Sequence variants of a minibinder against a Comamonadaceae response regulatory domain-containing protein

The target was a response regulatory domain-containing protein from Comamonadaceae, modelled with this sequence: MALITFLVEDNKTIREHLIPTLEDMTDAHVIGTAETEQAAVHWLQSHDGHWDLAIIDLFLKEGSGLGVLNGCRNRQPHQRVVVLTNYATEEMRAQSFALGADAVFDKSTELDGLLDFCQRN

The starting design was a 77-residue minibinder: HIERPEEAIRRHRREKKRDQKEFPELYKERMKELAESIKKFKEVMKEIRNGGRGNKKIRKEAREVLKKIFLLAELVL

Structure prediction before any mutation:
């Protein structure tokens, strides 16, 4: 059973290589992407109950991933929100969890953890 | 006295922007490395699709190439 997944990432090269990795190596199926806070919050709220997983980069060209976390704090119990970012400092992790993130992963050191999180088992 | 991790990241970002502007040959070299890594990623993912999905070694290789792509993409893009 696929994890219906939304990806918030503004780097095209990262999206183009992350999406096939998720779909070919995990249970995730990416049904949409956003490059800005506004677009991400709008999509996630408009599709409440219809996505299982949101993967969010904290540093976006317009807005921030912290704003996206805040915008989807109120969600269904099955809906999980995780951070994937290059700058997963202790402070960024703490702020992410305070805003309702279920997990935080560093792109360069914790990709394995993200892929494990994206498995049904 | 001790630089905090988020301060180190901000310093690194400033240095990256400065280096890219002042050292275009380094930027060109990193773009070449990115292109090579993307080529390798395509080869590895093809192997996964062609029956390597349960192969731990090829899956580990895919993860390592992806991490390199992420690093290079953040440095140059």
């Amino acid at each position: 059973m696929a994890l219906i997944t939304f990806l918030v990432e503004d780097n095209k090269t990262i999206r183009e290589h992350l999406i096939p990795t998720l779909e070919d190596m995990t249970d995730a199926h990416v049904i949409g992407t956003a490059e800005t806070e506004q677009a991400a919050v709008h999509w996630l709220q408009s599709h409440d109950g219809h996505w299982d997983l949101a993967i969010i980069d904290l540093f976006l060209k317009e807005g921030s991933g912290l704003g996206v976390l805040n915008g989807c704090r109120n969600r269904q119990p099955h809906q999980r929100v995780v951070v994937l970012t290059n700058y997963a400092t202790e402070e960024m992790r703490a702020q992410s969890f305070a805003l309702g993130a279920d997990a935080v992963f560093d792109k360069s050191t914790e990709l394995d953890g993200l892929l494990d999180f994206c498995q049904r088992n | 006295h001790i630089e905090r991790p988020e301060e180190a990241i901000r310093r690194h970002r400033r240095e990256k922007k400065r280096d890219q502007k002042e050292f275009p040959e380094l930027y060109k070299e990193r773009m070449k490395e990115l292109a090579e890594s993307i080529k390798k990623f395509k080869e590895v993912m093809k192997e996964i699709r062609n029956g390597g999905r349960g192969n731990k070694k090829i899956r580990k290789e895919a993860r390592e190439v992806l991490k390199k792509i992420f690093l290079l993409a953040e440095l140059v893009l």

All structures and binding outcomes described here came from computational prediction rather than measurement.

The first candidate, R4->Y/R49->K/A73->L, was predicted to bind worse than the starting design, which remained the template, the best design so far and the basis for the next comparison. Binder R49 had formed a salt bridge with target D24, which the shorter lysine only grazed. Leucine at 73 lay against target T13 and I14 as alanine had, and position 4 made no stable contact. The lost salt bridge was a plausible cause, though it was not tested alone.

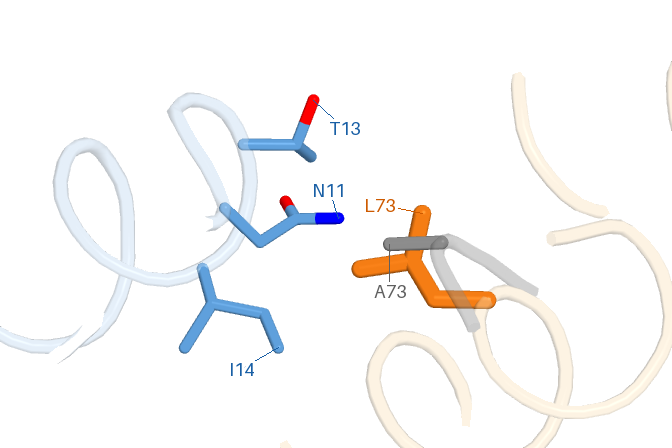
Binder change A73->L near target N11, T13 and I14, with the old side chain in gray, the new one in orange and target residues in blue. Only one of the repeated predictions is pictured each time, with dashes for its possible hydrogen bonds; the text goes by what most predictions agree on, which may be fewer bonds.

With I38->V/F41->I/R59->V, predicted binding was much weaker. The smaller side chains at 38 and 41 still met target H17. Valine at 59 stayed against target M25 but could not replace the arginine's hydrogen bond to the M25 backbone. That loss, thinner coverage of H17, or both may have been responsible.

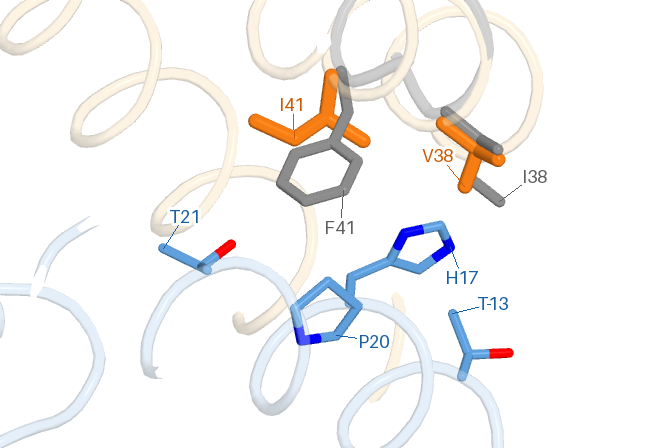
Binder changes F41->I and I38->V with target T13, H17, P20 and T21.

The single change R53->F ranked worse than the template. From the loop between helices 2 and 3, binder R53 had formed a salt bridge with target D24 and a hydrogen bond to its backbone. Phenylalanine can supply neither and hardly reached D24, suggesting that this acidic site favored a positively charged hydrogen bond donor.

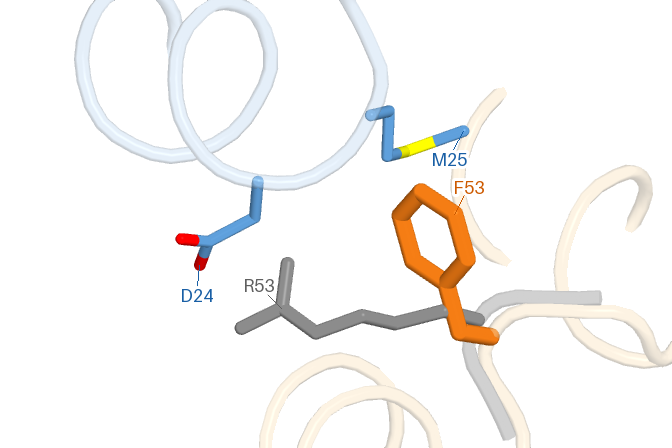
Binder change R53->F beside target D24 and M25.

Next, L34->G/R59->L/F70->Y underperformed by a wide margin in silico. The binder could not be placed reliably, so its new contacts were unknown. In the template, L34 had brushed target T13, R59 had bonded to the target M25 backbone, and F70 had rested on target I14, L18 and K107. Glycine may also have destabilized helix 2.

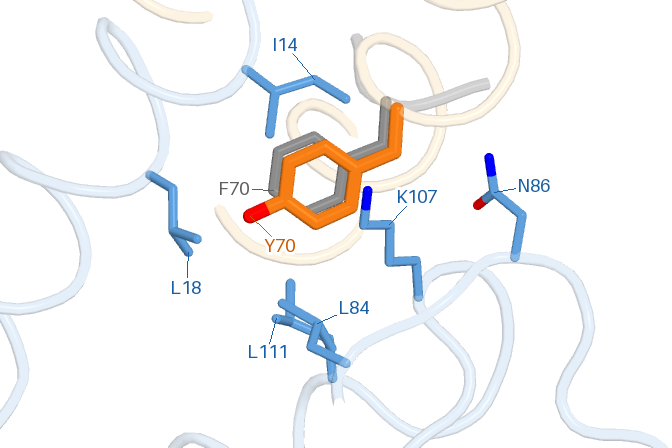
Binder change F70->Y among target I14, L18, L84, N86, K107 and L111.

The combination I9->D/R59->W/I69->T was predicted to diminish binding sharply and gave no trustworthy binding geometry. Binder I9 had lacked a stable partner, whereas R59 had engaged target M25 and I69 had leaned on target H17. The effects of the three changes could not be separated in this candidate.

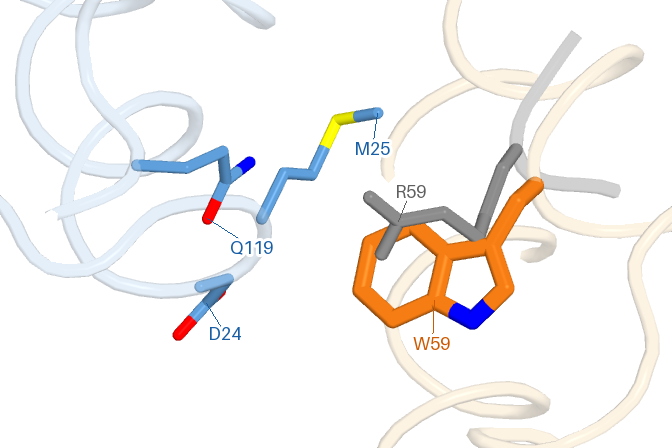
Binder change R59->W with target D24, M25 and Q119.

Candidate I9->T/F41->L/L77->I was predicted to bind worse. Leucine at 41 kept the contact with target H17, but binder I69 lost its own. At the C terminus, L77 had rested on target T13, while isoleucine only skimmed N11 and T13. Threonine at 9 made marginal contact with target F59 and L60. Looser packing along the target helix bearing T13 and H17 may explain the decline.

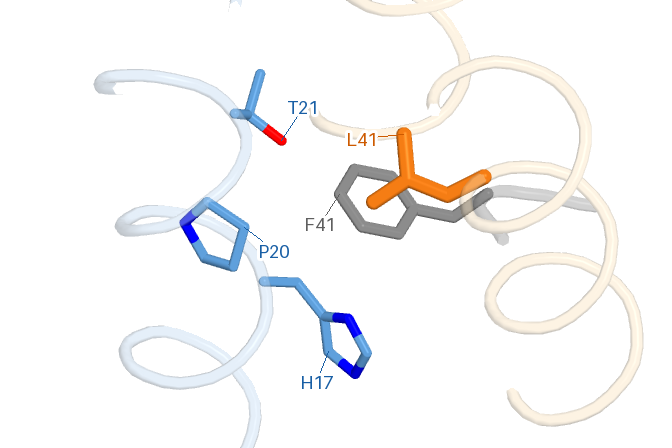
Binder change F41->L near target H17, P20 and T21.

For R53->Y/K67->H/E74->L, predicted binding was far weaker, and no dependable complex emerged. Each replaced residue had formed a salt bridge: binder R53 with target D24, K67 with target D112, and E74 with target K107. Removing these charge pairs together may have cost more than the new side chains could return.

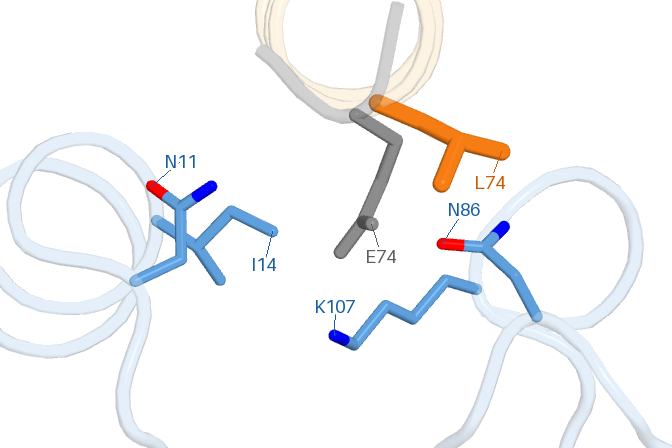
Binder change E74->L with target N11, I14, N86 and K107.

On its own, R59->W ranked far worse. Tryptophan lay against target D24 and M25 without the arginine's hydrogen bond to the M25 backbone. Binder I48 and A62 also lost contact with M25, and binder R53 lost its bond to the D24 backbone. The bulky ring appeared to disturb the whole cluster around the end of this target helix.

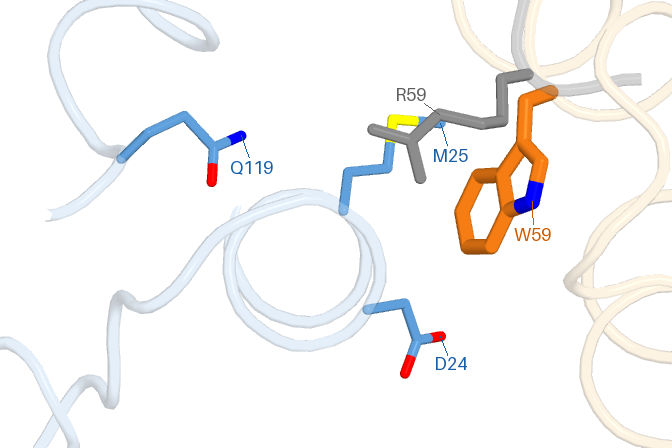
Binder change R59->W beside target D24, M25 and Q119.

The change K67->Q was predicted to boost binding, and this candidate became the template. Lysine, in helix 3, had contacted target L111 and formed a salt bridge with D112. Glutamine instead hydrogen-bonded to the backbone of target S108 and L111 and fitted against S108, T109 and L111. A neutral amide can both donate and accept hydrogen bonds, which probably suited this stretch of backbone better than a charge did.

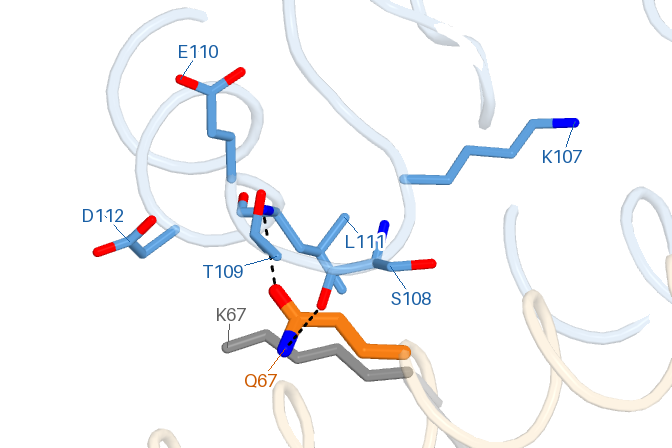
Binder change K67->Q with target K107, S108, T109, E110, L111 and D112.

Added to that design, E74->W greatly outperformed it in silico and was carried forward. In the template, the glutamate had only grazed target N11, I14 and N86. Tryptophan settled against target F59 and N86, while binder I2 gained contact with target E91 and binder P5 with target F59 and S64. The large aromatic ring likely supplied a nonpolar partner for F59 and helped seat the binder's N-terminal end.

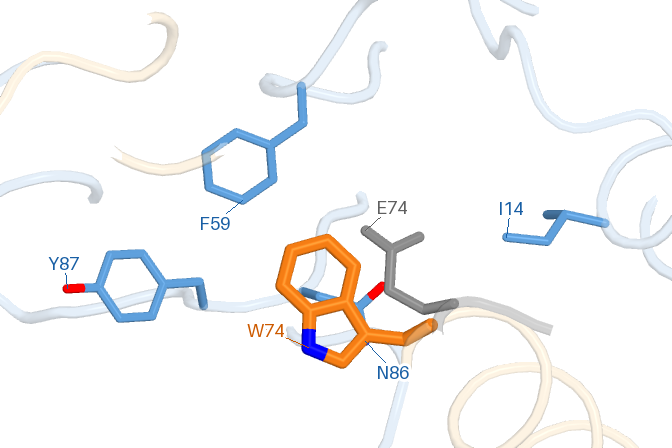
Binder change E74->W near target I14, F59, N86 and Y87.

Against the template now carrying Q67 and W74, L66->F was predicted to bind much worse. Phenylalanine touched the same target residues as leucine, namely H17, L18, T21 and L111, so the contacts did not explain the result. The rigid ring may have been too large for the space between helix 3 and the target.

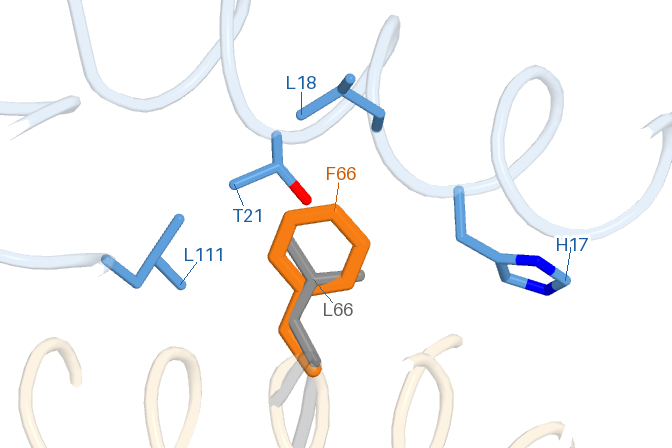
Binder change L66->F among target H17, L18, T21 and L111.

Predicted binding fell steeply with R11->K/F70->Y/L77->F. Position 11 had no stable contact before or after. Tyrosine at 70 retained target I14, L18 and K107 as neighbors but brought a hydroxyl into a largely nonpolar site. Phenylalanine at 77 gave up target T13 and scarcely reached N11. Either aromatic change could have contributed.

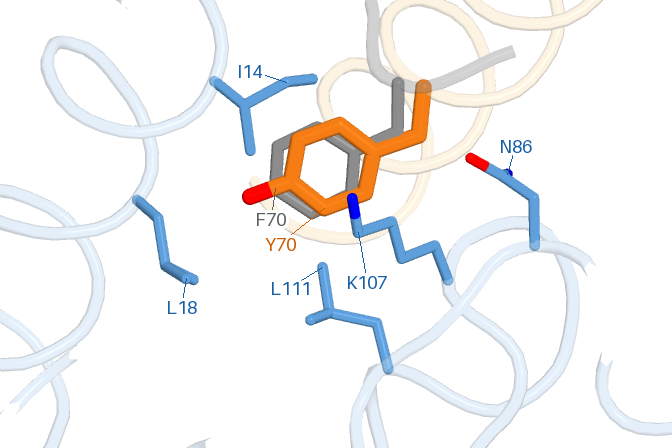
Binder change F70->Y with target I14, L18, N86, K107 and L111.

Candidate A62->R ranked far worse than the template. Arginine kept the alanine's contact with target M25 and added a salt bridge to D24. However, binder R49 no longer packed against D24, and binder R53 and R59 lost their hydrogen bonds to the backbone of D24 and M25, respectively. Another long, positive side chain seemed to crowd the arginines already there.

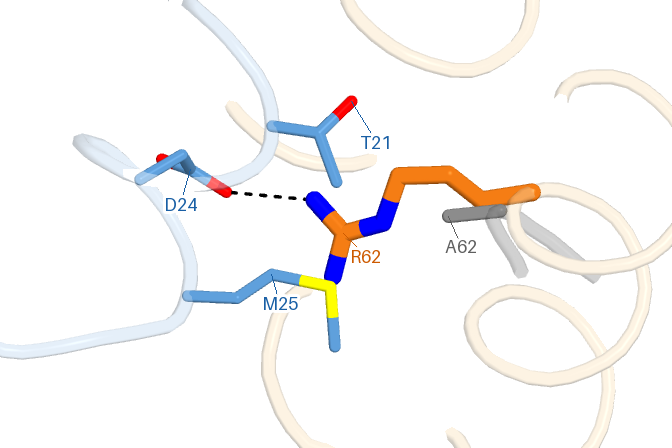
Binder change A62->R beside target T21, D24 and M25.

With F41->M, predicted binding was essentially unchanged, and the template was kept. Phenylalanine had lain against target H17, whereas methionine only brushed H17 and T21. Binder I69 also lost H17, while binder M45 gained target T21. An aromatic ring at 41 thus appeared dispensable, perhaps because nearby packing adjusted.

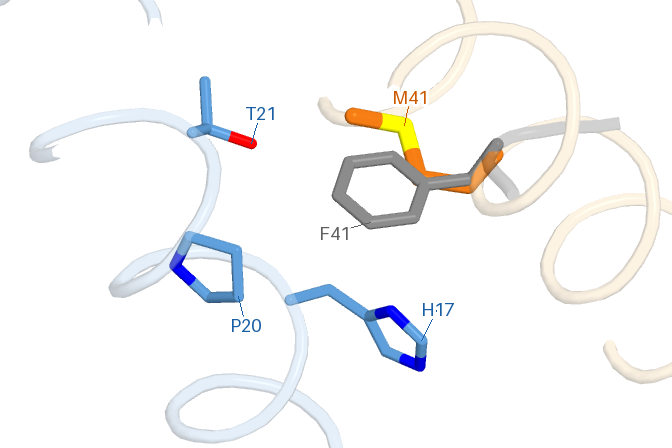
Binder change F41->M near target H17, P20 and T21.

The set A8->W/L66->H/I69->H underperformed severely in silico, leaving the binder's placement uncertain. Binder A8 had sat against target F59, L66 against target H17, L18, T21 and L111, and I69 against H17. Excess bulk at 8 and polar rings in place of aliphatic side chains were both possible causes.

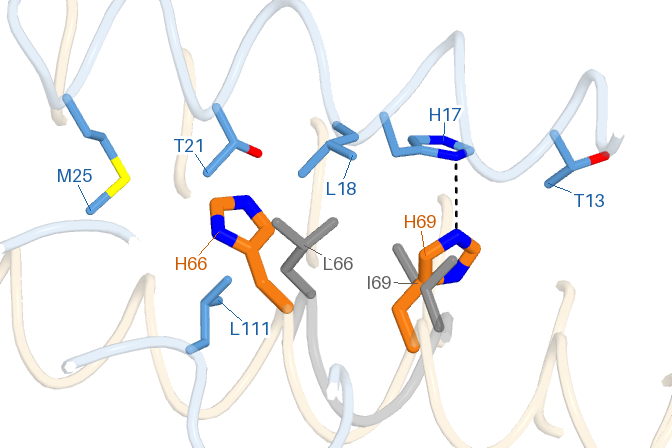
Binder changes L66->H and I69->H with target T13, H17, L18, T21, M25 and L111.

The charge reversal R13->E ranked about level with the template and was not adopted. In helix 1, the arginine had made only glancing contact with target D10, L60 and K61, and glutamate found no lasting partner. This peripheral position apparently contributed little with either charge.

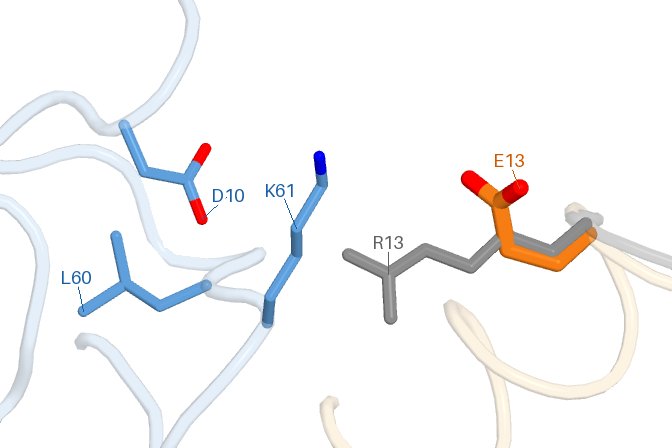
Binder change R13->E near target D10, L60 and K61.

At the C terminus, L77->H was predicted to diminish binding. Histidine replaced the leucine's packing against target T13 with a hydrogen bond to the same residue, and binder P5 and E6 lost contact with target S64. A hydrogen bond at the edge of an interface competes with water and may not have repaid the lost packing.

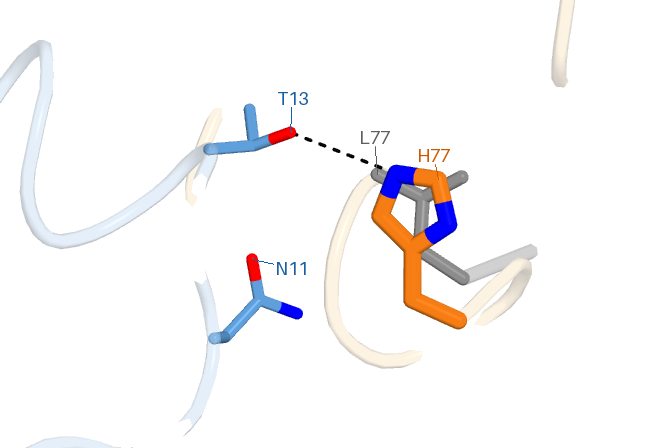
Binder change L77->H beside target N11 and T13.

Candidate I9->R/E47->K/L66->A was predicted to bind better and became the template. Binder I9 had touched target F59; arginine kept that contact, extended to target L60, hydrogen-bonded to its backbone and formed a salt bridge with target D10. Position 47 had no stable contact in either form. Alanine at 66 surrendered most of the leucine's packing, only grazing target T21 and L111, while binder F70 gained target H17 and L111. The new interactions of R9 offered a plausible explanation, but none of these changes was tested alone.

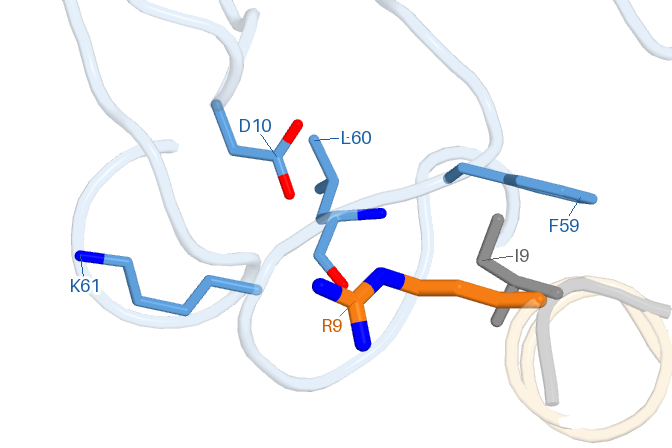
Binder change I9->R with target D10, F59, L60 and K61.

The best design overall carried I9->R/E47->K/L66->A/K67->Q/E74->W, ranked far better than the starting design and had a confidently predicted interface: HIERPEEARRRHRREKKRDQKEFPELYKERMKELAESIKKFKEVMKKIRNGGRGNKKIRKEAREVAQKIFLLAWLVL

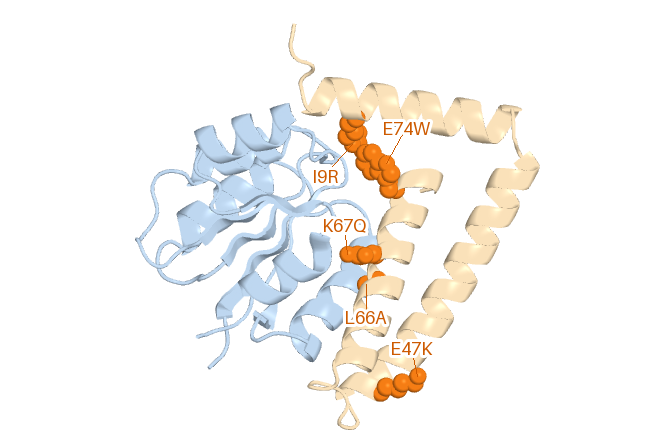
The whole final complex, with the target in pale blue, the binder in pale orange and side chains that differ from the start as orange spheres.

Taken together, the predictions favored a large aromatic side chain at binder position 74, against target F59 and N86, and a neutral amide at 67, bonded to the backbone of target S108 and L111. Single changes supported both preferences. In the best design, binder P5, A8, R9 and H12 also gathered around target F59, with R9 reaching target D10, although arginine there was favored only as part of a combination.

Along the target helix running from T13 to M25, the predictions favored nonpolar packing followed by a polar cap. Binder F70 covered target I14, H17 and L18, binder I38, F41 and I69 surrounded H17, and binder L77 rested on T13, with methionine tolerated at 41. At the far end, binder arginines 49, 53 and 59 engaged the charge of target D24 and the nearby backbone. The changes to avoid, by prediction, were aromatic replacements at binder 53 or 59, histidine at 77, and added bulk such as arginine at 62 or phenylalanine at 66, where the best design held alanines.